Nanobody designs against the PTS mannose transporter subunit IIC

The target was PTS mannose transporter subunit IIC from an unclassified Fusobacterium, possibly a single domain of it.

Target sequence: MGNQIWVAVLCHGNWGKELIEDIKKLFGLKNKFLVFPLLPNMSVEEYREEVEKVLKVAPQNTILISDLYGGTTSNTAIYLGIKYNLNAISGLSFSVILEIDKEEKVEKILEVLFLKQNKNVICVNLIEEFKKI

Starting nanobody, numbered sequentially rather than by an antibody scheme: QVQLVEYGGGSVQAGGYLRLSCVASGSISSIYVAGWYRQAPGKERELVASIYDEDGTYYADSVKGRFTISRDNAKNTVYLQMNSLKPEDTAVYYCAAVQRRRPSGLYWGQGTQVTVSS

Predicted starting complex, target first:
Amino acid sequence: MGNQIWVAVLCHGNWGKELIEDIKKLFGLKNKFLVFPLLPNMSVEEYREEVEKVLKVAPQNTILISDLYGGTTSNTAIYLGIKYNLNAISGLSFSVILEIDKEEKVEKILEVLFLKQNKNVICVNLIEEFKKI
Amino acid sequence: QVQLVEYGGGSVQAGGYLRLSCVASGSISSIYVAGWYRQAPGKERELVASIYDEDGTYYADSVKGRFTISRDNAKNTVYLQMNSLKPEDTAVYYCAAVQRRRPSGLYWGQGTQVTVSS
């Protein structure tokens, strides 16, 4: 019995849900992906509250990933990432999800995405970028 | 009115076992994510186990291999099987559940005492 990494996917609209479902069908997924669509009728505060409710019962190795740098999903990921001491990434894509799902430890995911030259992914470490401000 | 009720707490000797149940009633229509917390006197509440779907599970290091979380969606119930109990497991155990459908919310039970004597 081992712990999977939980990945919270914060995305504008429903495209992130479809992306995860398609990757699962085509390749399978080892880790657990929870999708939080930002819908047109949601306020920023409503969205934040929906994500936070789940993070209160989520494991400490949870990773947040958002679709749009500088947008509501990224700002939510920064806020909650700092509050819950979680890593947050911007740049949701097919390639980033595949790279994340190759690993079983958060530290290795961060190494692959940010410390190696990885021409196949373009993503931002949101917490590290926030610290530079 | 949303209500979570814990069952199955009690006193047991070290090495024993208990099974906790958390039954959701009232206006809870479906549980999205659930967890079990525990709080010993003078300590902060800690997450012991959580479940997303039927197989997205998490366990604190202190209980891995001894505790198993599961759910029965037809009964709107979450279980915690606690084996090989230790005195350090003594605490009030709280169920928590998240409902995605409106009214969305994080709900807590009142807690059930688990006491493990040596």

All structures and binding outcomes here are computed predictions, and experiments might show otherwise.

The first design made the mutation L106->W in the binder's CDR3, where leucine lay against target K56. It was predicted to bind far worse than the starting nanobody, which remained the running best. The model could not place it reliably, perhaps because the bulky indole did not fit beside the target helix.

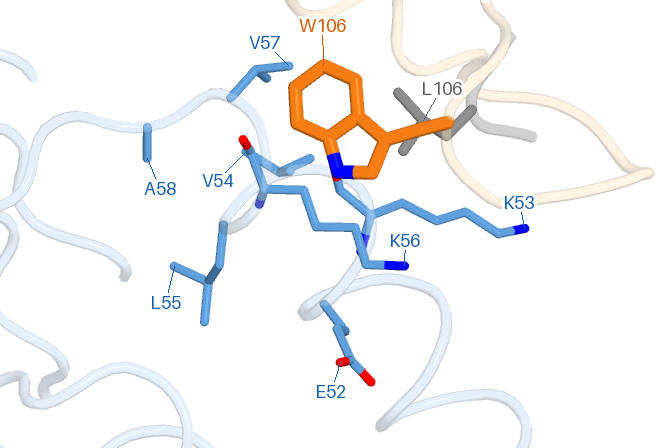
L106->W laid onto the earlier pose near target K53, K56 and V57, with the old side chain gray, the new one orange and target residues blue. The close-ups each come from a single predicted structure, whose polar contacts are dashed; the text counts only contacts that most of the models share.

The second design combined Y52->F and G56->E in CDR2 with R102->T and S104->R in CDR3. Y52 had rested on target W6, K32 and L34 and hydrogen-bonded to the F33 backbone, while G56 grazed target Q4, W6 and K32. R102 had no stable partner, and S104 hydrogen-bonded to target E50 and the K53 backbone.

This design was predicted to bind far better and became the running best. In a shifted pose, F52 kept the packing without the hydrogen bond, and E56 formed salt bridges with target K24 and K32. T102 and R104 made backbone hydrogen bonds to target K53 and E49, respectively. An acid facing two lysines plausibly helped, but this comparison could not divide the credit.

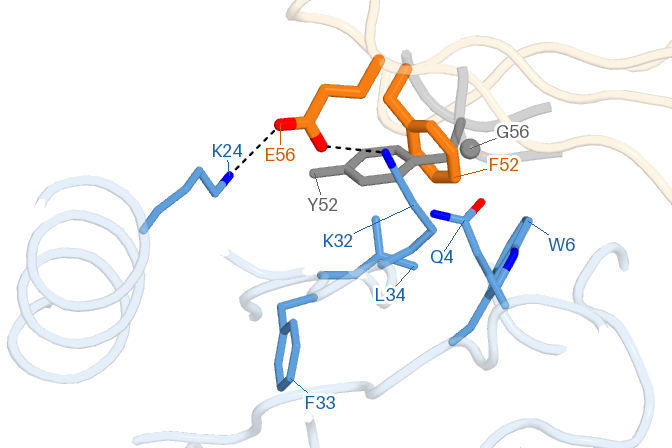
Y52->F and G56->E among target W6, K24, K32 and L34.

Next came S50->I in CDR2 and V98->M in CDR3. S50 had sat against target W6, and V98 against target K53, V54 and V57. The pair was predicted to bind far worse and was dropped. The nanobody docked differently, with M98 on target Y69 and F130 and I50 brushing I82 and F130. One or both larger side chains may have crowded the original site.

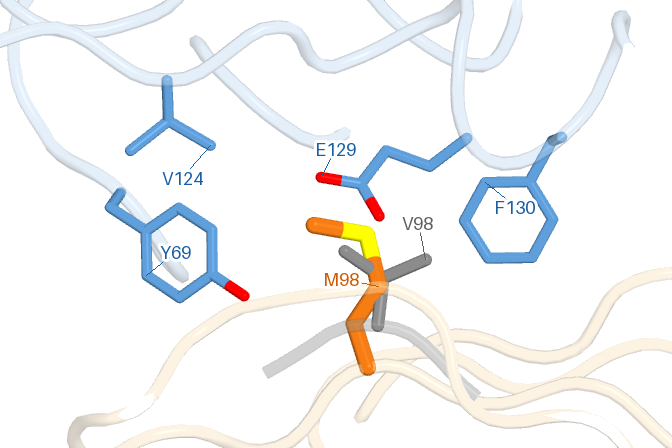
V98->M near target Y69 and F130, with the old binder laid onto the new pose.

The fourth design paired Y58->N in CDR2 with G105->D in CDR3. The tyrosine had covered target Q4 and W6, whereas the glycine only skimmed target K53. Predicted binding was far worse, and no dependable pose emerged. Losing an aromatic face beside target W6 or losing glycine's backbone freedom could each explain this.

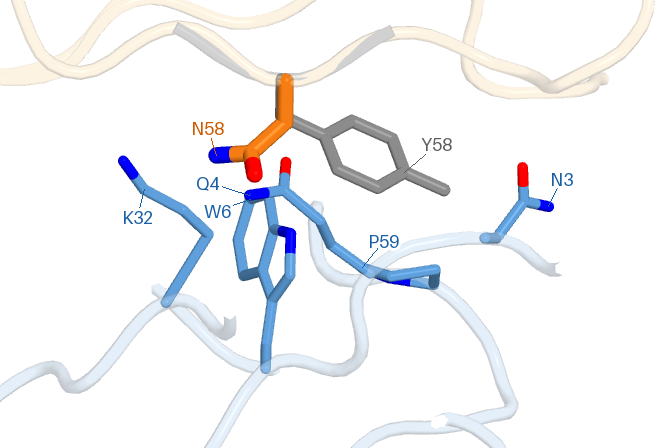
Y58->N laid onto the earlier pose beside target Q4, W6 and P59.

V33->I added a carbon to a CDR1 side chain that had been in light contact with target W6 and V57. The design was predicted to bind better and took over as the running best. I33 packed against target V54, suggesting that the extra reach filled a small hydrophobic gap. Elsewhere, binder R101 gained a hydrogen bond to target N41, and binder Y32 lost one to target E50.

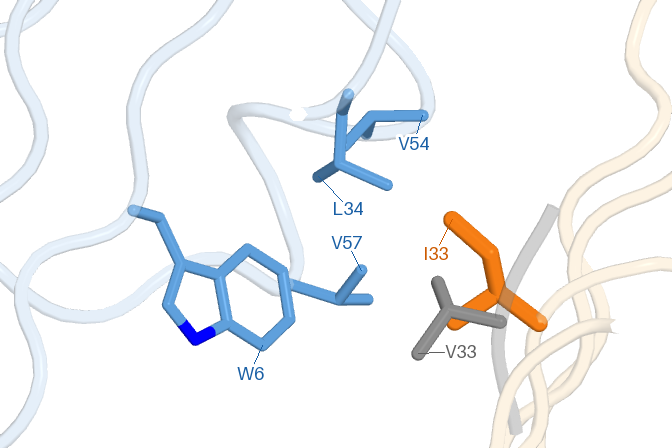
V33->I beside target W6, L34, V54 and V57.

The sixth design carried F52->W, E56->M, A96->L and T102->S. F52 had lain on target W6, K32 and L34, and E56 had paired with target K24 and K32. In CDR3, A96 grazed target V57 and T102 made a backbone hydrogen bond to target K53. The set was predicted to bind far worse and gave no trustworthy pose. Removing the acid and enlarging two side chains were both plausible causes.

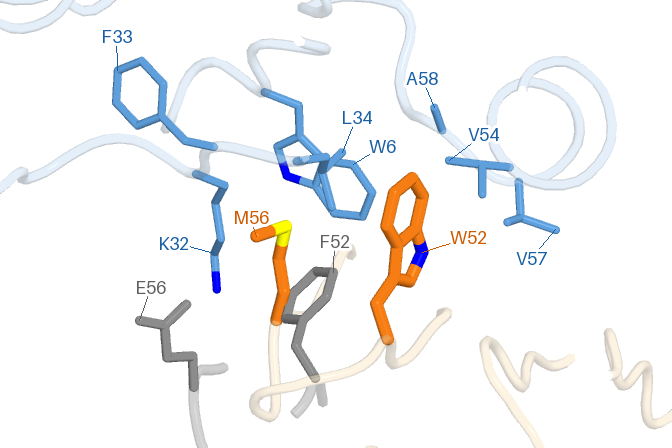
F52->W and E56->M near target W6, K32 and L34.

Y32->Q replaced a CDR1 tyrosine that by then only brushed target F36 and V54. Predicted binding was about the same, so the running best kept its tyrosine. Glutamine made the same light contacts, implying that the ring contributed little. Binder R101 lost its hydrogen bond to target N41 at no evident cost.

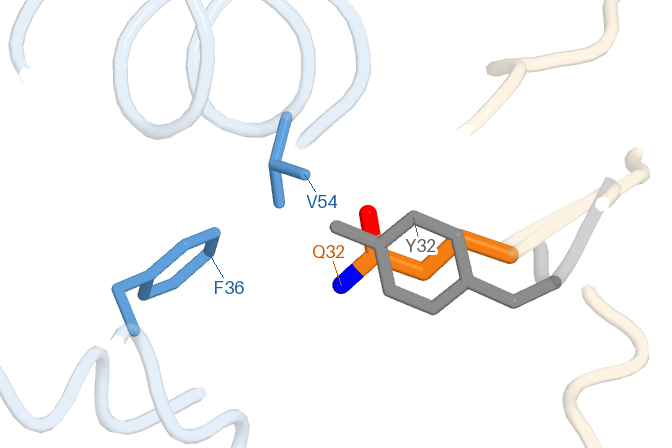
Y32->Q next to target F36 and V54.

The eighth design tested L106->Q, where the leucine nestled against target K53, K56 and V57. It was predicted to bind far worse. Q106 still touched target K56 and hydrogen-bonded to the K53 backbone, but no longer packed on V57. The new bond apparently could not replace hydrophobic contact with the valine and the lysines' carbon chains. Together with the tryptophan result, this suggested a need for a nonpolar side chain of moderate size.

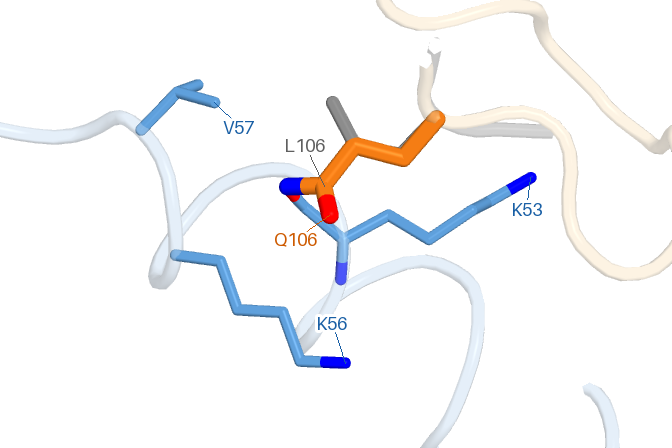
L106->Q against target K53, K56 and V57.

E56->A shortened the CDR2 glutamate that bridged target K24 and K32. Here the prediction was for far worse binding. Alanine made only glancing contact with target K32, and although binder E54 picked up a salt bridge to that lysine, it did not compensate. As a lone mutation, this was good evidence that the acid at binder position 56 mattered.

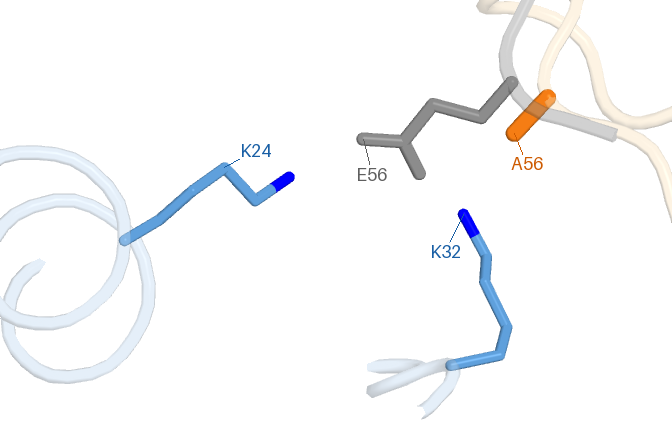
E56->A facing target K24 and K32.

The tenth design restored four starting residues through F52->Y, E56->G, T102->R and R104->S, while keeping I33. These altered the ring on target W6, K32 and L34, the acid at target K24 and K32, and the residues making backbone hydrogen bonds to target K53 and E49. It was predicted to bind far worse, with no reliable placement. I33 seemingly could not sustain the interface without that earlier group of mutations.

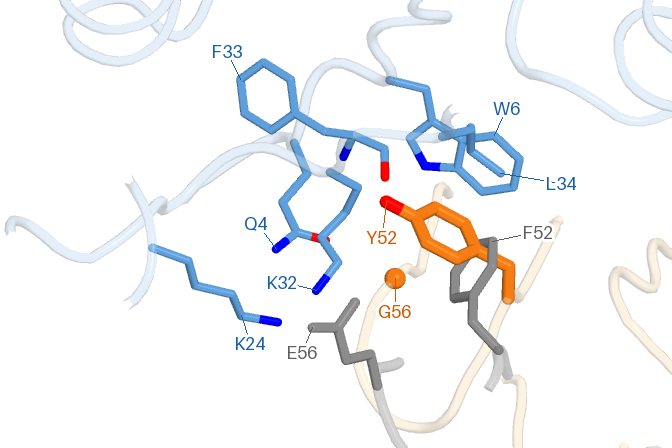
F52->Y and E56->G near target W6, K24, K32 and L34.

Another design joined F52->Y and E56->G to R100->Y and T102->G. Besides the same CDR2 contacts, this involved R100, which lightly touched target E50 and K53, and T102, with its backbone bond to target K53. The combination was predicted to bind far worse and lacked a convincing pose. Losing the E56 salt bridges may have been enough, so little was learned about the CDR3 mutations.

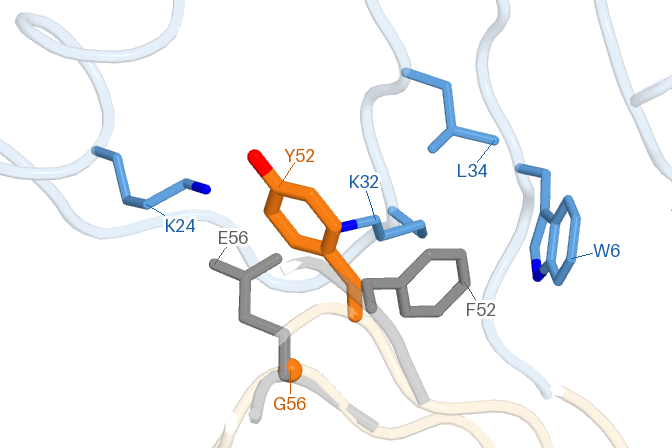
F52->Y and E56->G laid onto the earlier pose by target W6, K24, K32 and L34.

The twelfth design changed CDR3 through R101->M and T102->W. R101 had lain along target M42 and E50, with a hydrogen bond to N41 and a backbone one to E50, while T102 bonded to target K53. Binding was predicted to be far worse. W102 packed on target M42, E46 and E50, but M101 had no lasting contact, and binder Q99 and R104 lost their backbone bonds to target K53 and E49. The loop appeared to have traded a hydrogen-bond network for less useful packing.

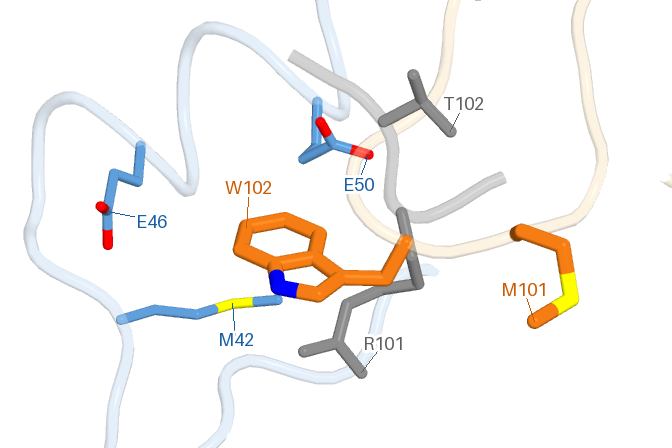
T102->W and R101->M near target M42, E46 and E50, with the old binder laid onto the new pose.

Y32->E, Y59->N, P103->F and G105->P then altered all three CDRs. Y32 had skimmed target F36 and V54, Y59 had no stable contact, P103 grazed target E49, and G105 grazed target E49 and K53. The design was predicted to bind far worse and could not be docked with confidence. Such light contacts did not explain the loss, though removing one proline and replacing a glycine with another may have reshaped CDR3.

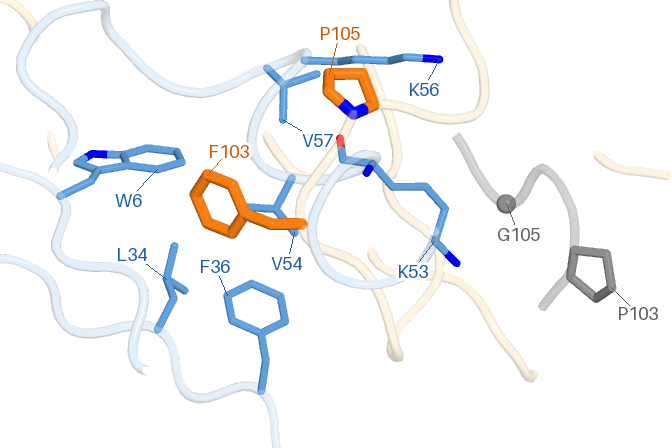
P103->F and G105->P laid onto the earlier pose near target K53, V54, K56 and V57.

The fourteenth design coupled I33->V, at the contact with target V54, to Y59->D, at a CDR2 position with no regular partner. Predicted binding was essentially unchanged, and neither mutation was kept. V33 returned to brushing target W6 and V57, D59 found no partner, and binder Y32 regained its hydrogen bond to target E50. Binder E54 also came close to the like-charged target E21. Either D59 offset the loss of isoleucine, or isoleucine's advantage was less firm than it had seemed.

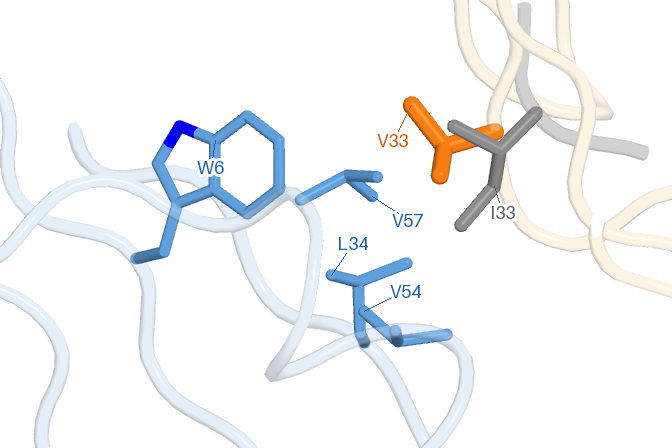
I33->V beside target W6, L34, V54 and V57.

Y32->Q was then tried with E54->D in CDR2. Y32 had only light contact with target F36 and V54, and binder E54 had no steady partner. The design was predicted to bind better and became the running best. D54 formed salt bridges with target K24 and K32, while Q32 grazed target L34, F36 and V54. Since Y32->Q alone had been neutral, the gain probably came from aspartate, whose shorter side chain may have held the charge closer to the lysines.

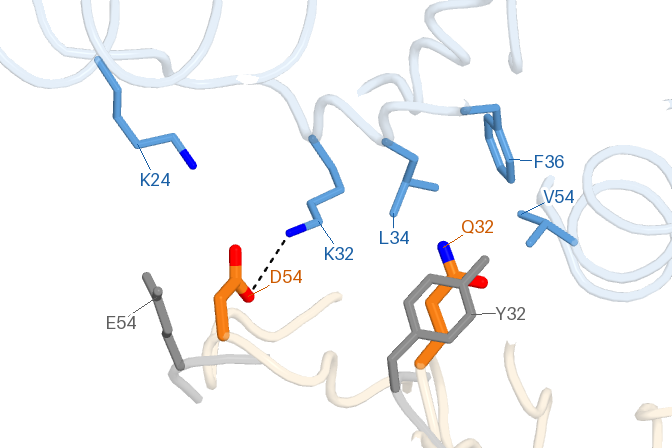
Y32->Q and E54->D with target K24, K32, L34, F36 and V54.

The sixteenth design introduced D54->W and L106->Y. The aspartate had paired with target K24 and K32, and the leucine had rested on target K56 and V57. It was predicted to bind far worse, with no credible pose. Either the lost salt bridges or the ring at binder position 106, echoing the earlier tryptophan, could have been responsible.

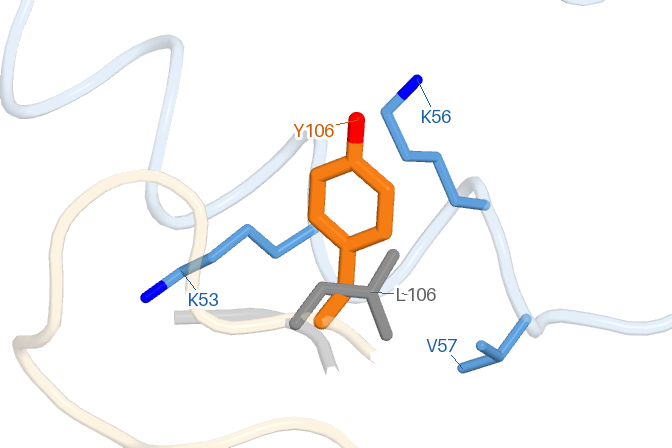
L106->Y beside target K53, K56 and V57.

I33->L, F52->R, E56->T and Y58->V were tested together. I33 had touched target V54, F52 covered target W6, K32 and L34, E56 bridged target K24 and K32, and Y58 lay on target Q4, W6 and P59. This design was predicted to bind far worse and had no reliable pose. It removed two rings and an acid and put a positive charge near the target lysines, so several causes were possible.

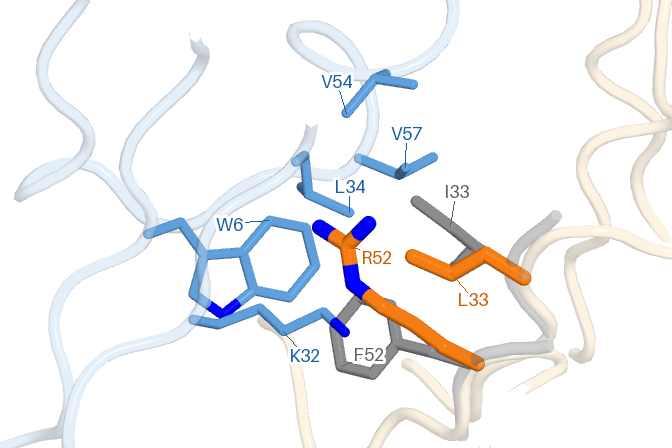
F52->R and I33->L laid onto the earlier pose among target W6, K32, L34 and V54.

The best design overall was the fifteenth, carrying Y32->Q, V33->I, Y52->F, E54->D, G56->E, R102->T and S104->R. It was predicted to bind far better than the starting nanobody, with a confidently modelled interface.

Final sequence: QVQLVEYGGGSVQAGGYLRLSCVASGSISSIQIAGWYRQAPGKERELVASIFDDDETYYADSVKGRFTISRDNAKNTVYLQMNSLKPEDTAVYYCAAVQRRTPRGLYWGQGTQVTVSS

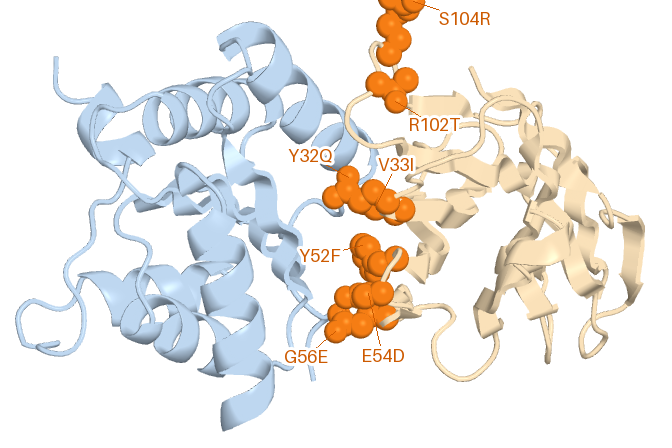
The final complex, with the target pale blue, the binder pale orange and side chains that differ from the start as orange spheres.

The predictions favor a binder that meets target K24 and K32 with acids, glutamate at position 56 and probably aspartate at 54. They also favor nonpolar cover for target W6, L34 and P59, supplied by binder F52, Y58 and framework L47, although these residues were never tested singly.

Along the target helix, the favored side chains are aliphatic and of moderate size: binder L106 on target K56 and V57, binder V98 on target K53 and, less certainly, binder I33 on target V54. Framework Y37 and W108 add contact with target V57. The models also favor a CDR3 shape that lets binder Q99, R101, T102 and R104 make backbone hydrogen bonds to target E49, E50 and K53. Binder position 32 accepts tyrosine or glutamine.

The clearest things to avoid are removing the acid at binder position 56 and making position 106 polar or bulky. With less certainty, because the mutations came in groups, the predictions also disfavor larger residues at binder positions 50 and 98, hydrophobic replacements at 101 and 102, and changes to P103 and G105.